User: The target is a PqqD family peptide modification chaperone from Actinomycetes.

Target sequence: MVGTSYPRGGDSMSKLHPMPDVHQVSTADGTVLLAADRGHFYGLNPAGSVIWTALCEGNTVDQVIRELGTRFDTPPDRIRGDVTDLVAQLCDRGLLAIG

Starting minibinder: QLKFSVEIEIEKSDSPGTVDFIFRFSDGSTKKITLSVENYKDKNGNYLAKPIKYTITLDDDGKFTLKREYDDKNPDYLGSIIFEQLF

Predicted starting complex, target first:
Amino acid sequence: MVGTSYPRGGDSMSKLHPMPDVHQVSTADGTVLLAADRGHFYGLNPAGSVIWTALCEGNTVDQVIRELGTRFDTPPDRIRGDVTDLVAQLCDRGLLAIG
Amino acid sequence: QLKFSVEIEIEKSDSPGTVDFIFRFSDGSTKKITLSVENYKDKNGNYLAKPIKYTITLDDDGKFTLKREYDDKNPDYLGSIIFEQLF
């Protein structure tokens, strides 16, 4: 979906937050998320960990894309697909909510 | 490339209807989370017949692997534990 360059639901609400039943444990190399009510664990590599952490801190998807572009010296358009896809997956699994 | 691993041990806590998730990371750090499982008890009040242990490893290619250390045919906790790599 490339109309506004973000998932329409995420863009319309601008900020995301982690669901209350989600617990995270992280090291320098990655993050494991636990959805306690479902007994599901999710793995995020270092880049995914950066994305997850920034979103939980209140950054919008657009802000995360810009930050990653700067951090990895990579054009935002290249990163946008990866970030929006991860956000959609996190929302689909009940780990993040738009709001 | 640095390999990441975490051992996750799930066992009953001192409070009825709760379990401890004990995370032990390869760098030596630990974390404990105590969670309620009241919604997942069977008719006899069982939710964890015996301690469960998992090991999650991230390899140099960026792939997570899950290994269960105990017989996972015991379904007494939250059904089957599922692991999925998202990124």

All structures and binding outcomes here are computed predictions, not laboratory measurements. Could F4A give the binder a tighter hold?

Model: No, a looser hold is predicted. Binder Phe4 lies against the target's Thr27, Asp29 and Val32, while alanine reaches only Thr27, probably leaving that patch poorly covered.

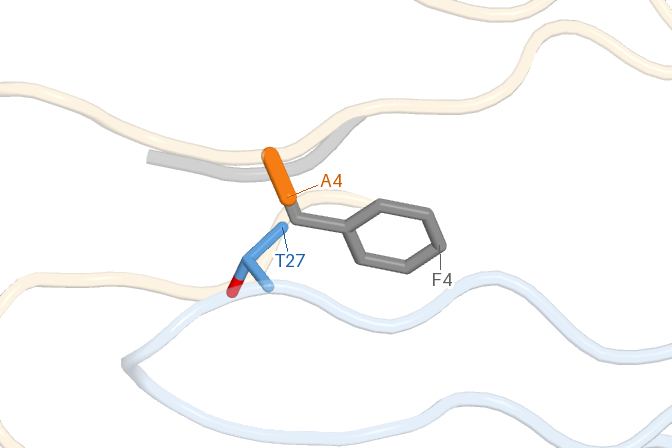
F4A beside target Thr27, with the old binder overlaid on the new pose; old side chains are gray, new ones orange and target residues blue. In every panel, a dashed line is a polar contact in that particular model; a bond that most other predictions lack is treated as absent in the text.

User: How does L58H with L86S rate: better, worse or a tie?

Model: Worse, as modelled. Binder Leu86 nestles against target Tyr42, Leu90 and Arg93; serine gives this up and hydrogen-bonds to target His40 as the binder shifts. Position 58 contributes little either way, so losing Leu86 is the likelier cause, though neither substitution is isolated.

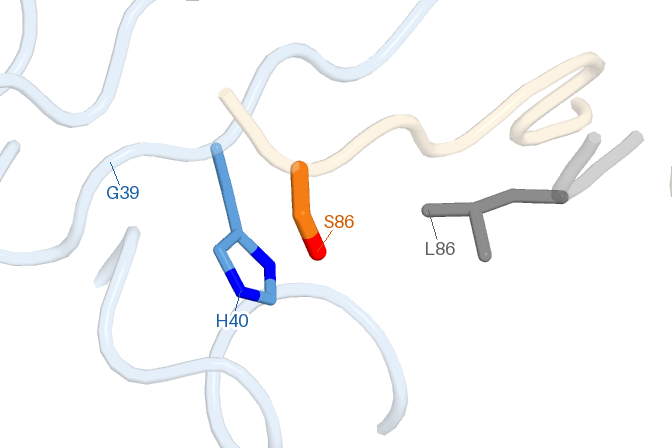
L86S near target Gly39 and His40, with the old binder overlaid.

User: Is binding worse or better with Y40F?

Model: Neither, in the prediction. Binder Tyr40 touches target Asp37 and hydrogen-bonds to its backbone. Phenylalanine keeps no lasting contact, so this loop interaction seems dispensable.

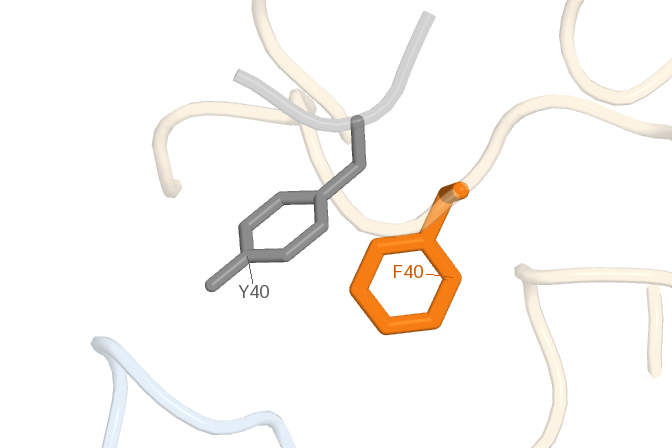
Y40F with the old binder overlaid and no target residue close enough to draw.

User: Is binding enhanced by L2Q with F83E?

Model: No, predicted binding is diminished. Binder position 2 stays off the target, but Phe83 covers target Phe41, Tyr42 and Gly43, and glutamate loses them all. Nearby backbone hydrogen bonds also go. A charge probably suits this aromatic patch poorly, although L2Q may contribute.

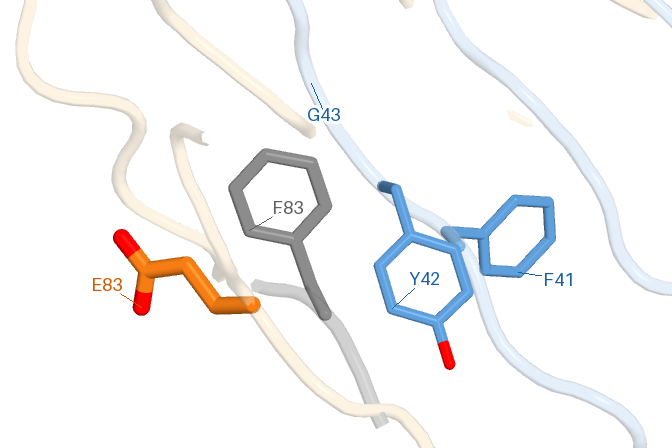
F83E with target Phe41, Tyr42 and Gly43.

User: Does F83I weaken or strengthen the grip?

Model: Neither; the computed grip is essentially unchanged. Isoleucine loses target Gly43 but keeps Phe41 and Tyr42, suggesting that nonpolar bulk suffices without a ring.

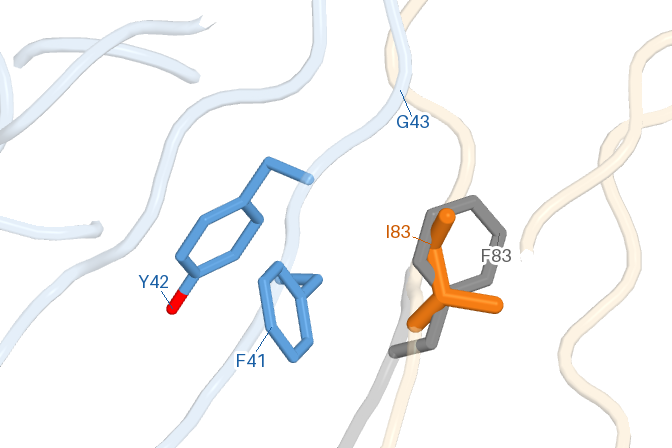
F83I with target Phe41, Tyr42 and Gly43.

User: Could I81F tighten the hold?

Model: Yes, a far tighter hold is predicted. In a binder loop, Ile81 meets only target Gly39 and Phe41. Phenylalanine also reaches Leu34, Ala36 and His40, apparently filling space that isoleucine leaves open. This design becomes the template.

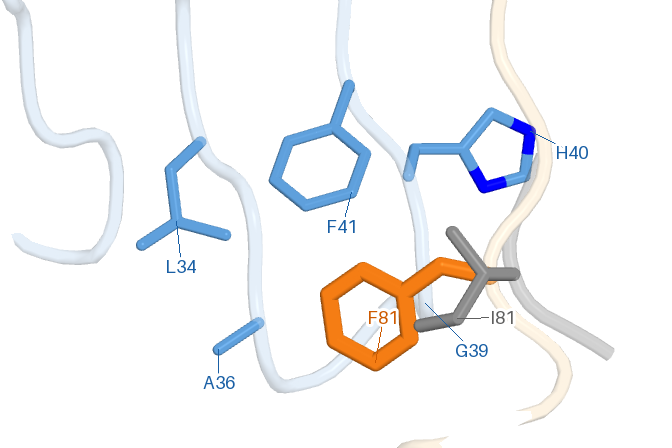
I81F with target Leu34, Ala36, Gly39, His40 and Phe41.

User: Better, worse or a tie for F87N?

Model: Better, by prediction. The binder's terminal Phe87 rests on target Ala47, Gly48, Ile51, Asp82 and Leu86. Asparagine keeps only Leu86 of these but adds side-chain hydrogen bonding with target Asn45, which plausibly outweighs the lost packing. F87N joins the template.

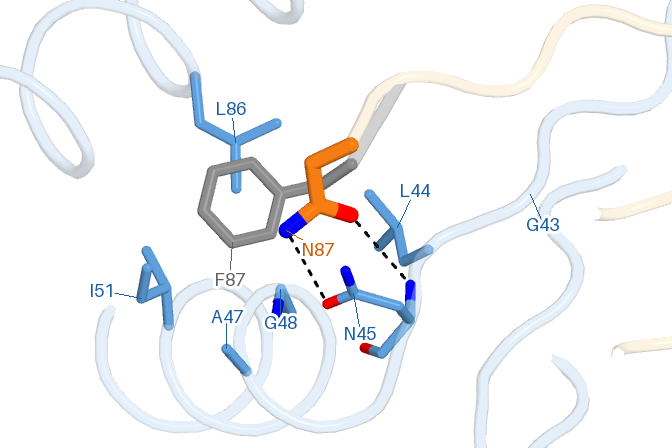
F87N with target Asn45, Ala47, Gly48, Ile51 and Leu86.

User: Is binding worse or better with E84Y?

Model: Predicted binding is worse. Binder Glu84 forms a salt bridge with target Arg93. Tyrosine preserves the backbone bonds to target Phe41 and Gly43 and touches His40, Tyr42 and Arg93, but packing apparently cannot replace the charge pair.

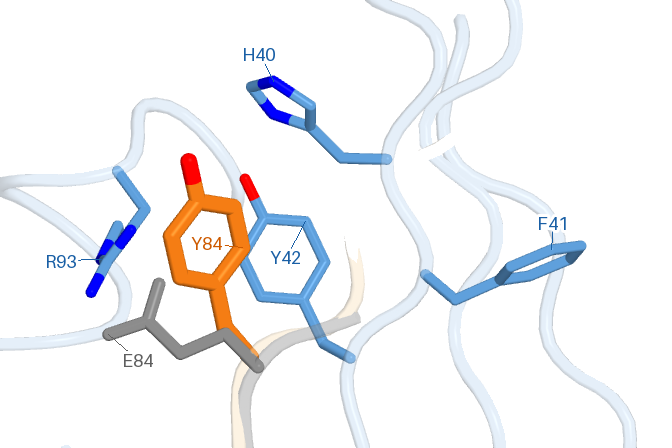
E84Y with target His40, Phe41, Tyr42 and Arg93.

User: Does F23V enhance binding?

Model: No, it is essentially unaltered in the model. Valine touches target Val25 just as binder Phe23 does, so the ring seems unnecessary.

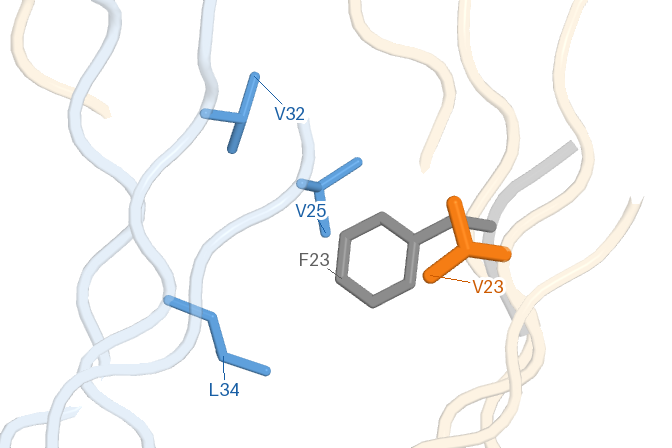
F23V with target Val25, Val32 and Leu34.

User: Does F81I weaken or strengthen the grip?

Model: It greatly weakens the predicted grip. Restoring isoleucine surrenders target Leu34, Ala36 and His40, supporting the idea that this site needs the ring's reach.

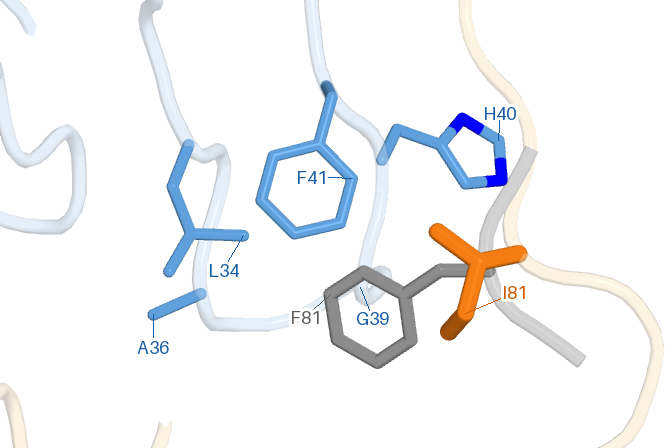
F81I with target Leu34, Ala36, Gly39, His40 and Phe41.

User: Could F83T give a tighter hold?

Model: No, the modelled hold is looser. Threonine retains target Phe41 but loses Tyr42 and Gly43. It branches like the tolerated isoleucine, so its smaller size and polarity are the likely problem.

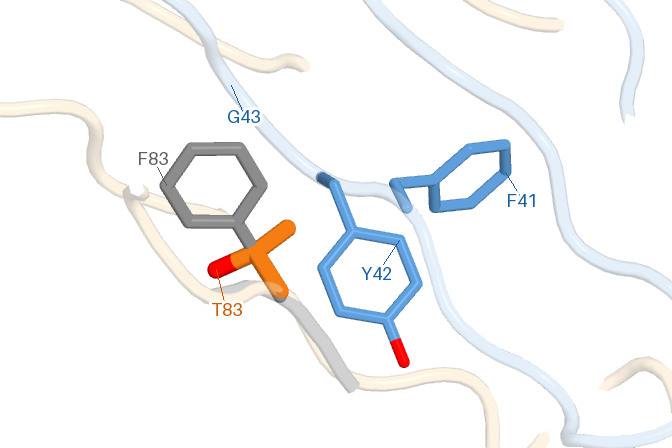
F83T with target Phe41, Tyr42 and Gly43.

User: Is L58M with I82V better, worse or a tie?

Model: Better, as computed. Binder Met58 settles against target Asn45, which leucine only grazes. Binder Val82 keeps isoleucine's contact with target His40 and its backbone bonds to Gly39 and Phe41. Neither substitution can be credited alone, and both enter the template.

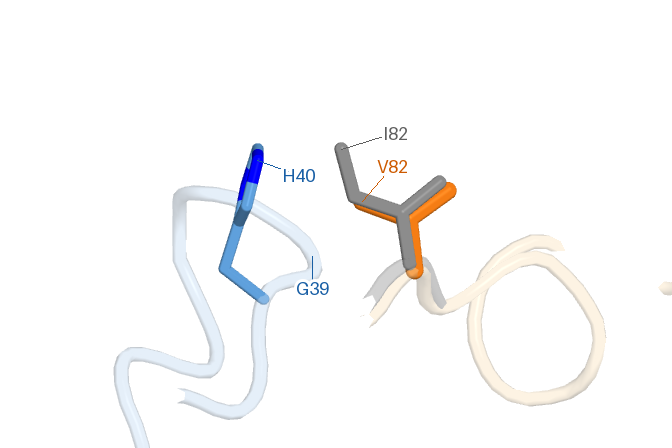
I82V with target Gly39 and His40.

User: Is binding worse or better with M58P?

Model: Neither, the model suggests. Proline drops methionine's contact with target Asn45, while binder Leu2 picks one up. Met58 therefore looks inessential, but the template keeps it.

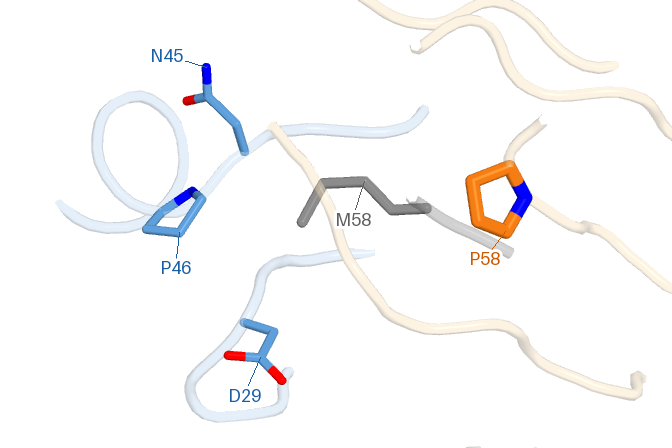
M58P with target Asp29, Asn45 and Pro46.

User: Is binding enhanced by Y54F with I56V?

Model: No, predicted binding is greatly diminished. Binder position 54 touches target Phe41 with either ring, but shortening Ile56 loses target Val32 and Phe41. Binder Phe81 also leaves target Leu34 and Ala36. The hydrophobic packing seems disturbed, and either substitution could be responsible.

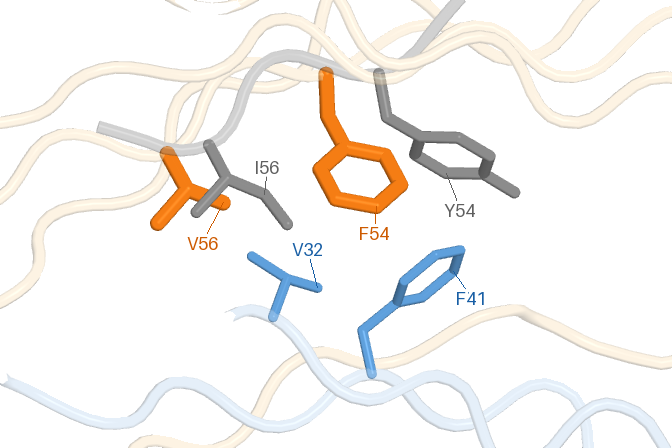
Y54F and I56V with target Val32 and Phe41.

User: Does I8R weaken or strengthen the grip?

Model: It sharply weakens the computed grip. Binder Ile8, on the first strand, sits against target Phe41, whereas arginine finds no stable partner. A long, charged side chain probably fits badly in this nonpolar cluster.

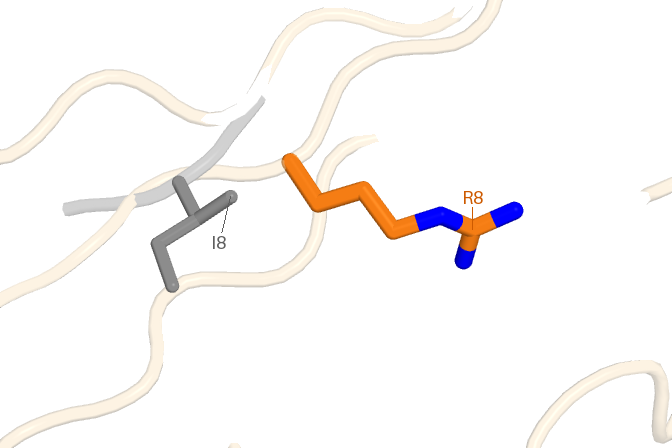
I8R with the old binder overlaid and no target residue close enough to draw.

User: Could I8F with E84K tighten the hold?

Model: No, a much looser hold is expected. Binder Phe8 still meets target Phe41, while Lys84 replaces the salt bridge with a positive charge beside target Arg93. Repulsion would fit the E84Y result, but crowding by Phe8 cannot be excluded.

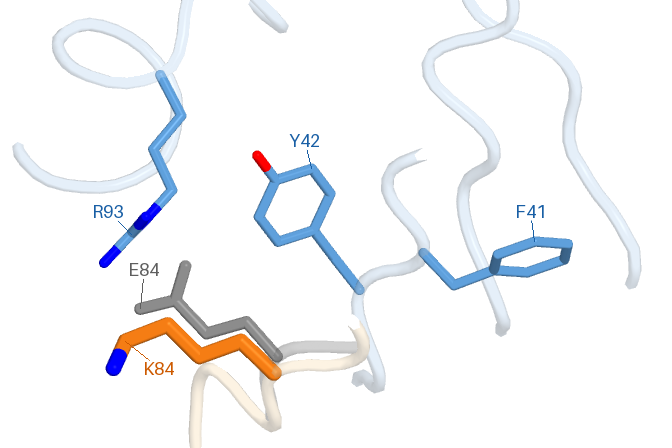
E84K with target Phe41, Tyr42 and Arg93.

User: How does K3R with K31M rate: better, worse or a tie?

Model: A predicted tie. Binder Arg3 forms a salt bridge with target Asp29, which lysine only brushes. Binder Met31 still touches target Val25 but loses lysine's hydrogen bond to the Gln24 backbone. The effects may cancel, or both may be minor.

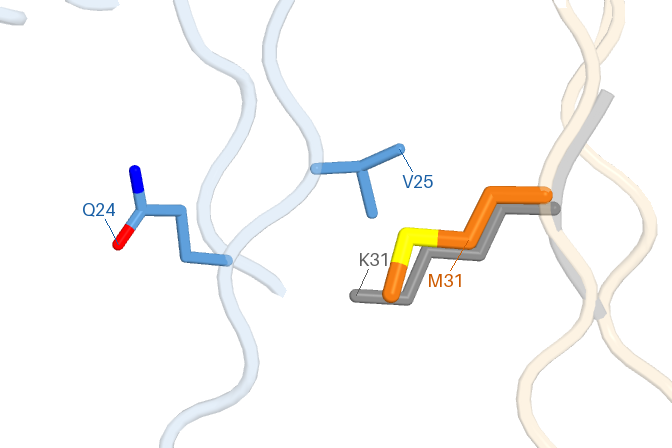
K31M with target Gln24 and Val25.

User: Is binding worse or better with F25Y?

Model: Neither, as modelled. Either ring at binder position 25 lies on target Val25 and Thr27, and the added hydroxyl gains no hydrogen bond to the target.

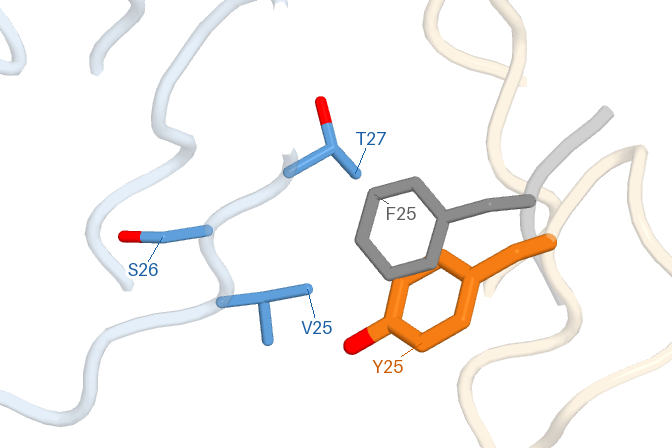
F25Y with target Val25, Ser26 and Thr27.

User: Does Y77R with F83N enhance binding?

Model: No, computed binding is diminished. Binder Tyr77 hydrogen-bonds to the target backbone from Ala36 to Gly39, and arginine loses this. Binder Asn83, like threonine, keeps only target Phe41. Both losses may matter.

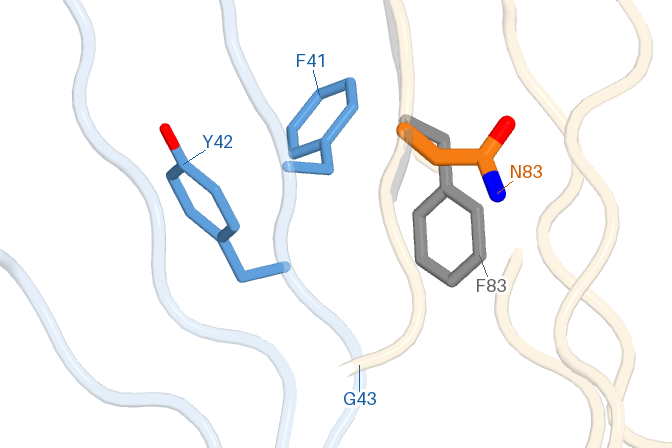
F83N with target Phe41, Tyr42 and Gly43.

User: Which design is best overall, and what does this target want?

Model: The template carrying L58M, I81F, I82V and F87N, which is predicted to bind far better than the start.

Final sequence: QLKFSVEIEIEKSDSPGTVDFIFRFSDGSTKKITLSVENYKDKNGNYLAKPIKYTITMDDDGKFTLKREYDDKNPDYLGSFVFEQLN

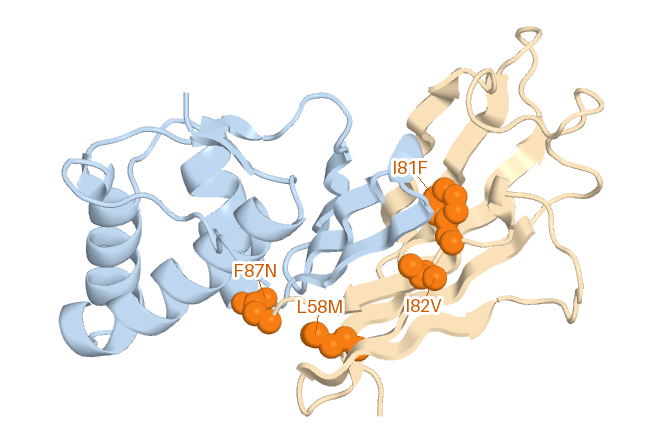
The final complex, with the target pale blue, the binder pale orange and substituted side chains as orange spheres.

The predictions favor a binder strand, around Val82 to Glu84, that pairs with the target backbone from Gly39 to Gly43, with nonpolar side chains enclosing target Phe41. On the binder, that means phenylalanine at 81, phenylalanine or isoleucine at 83, and keeping Ile8, Tyr54 and Ile56. Binder Phe4, and probably Leu86, supply useful packing on either side. The favored polar partners are binder Glu84 for target Arg93, Asn87 for target Asn45, and possibly Tyr77 for the target backbone.

Binder positions 23, 25, 40 and 58 tolerate the single substitutions tried. The predictions argue against shrinking binder residue 4 or 81, placing charged or small polar residues against target Phe41, and removing the negative charge facing target Arg93.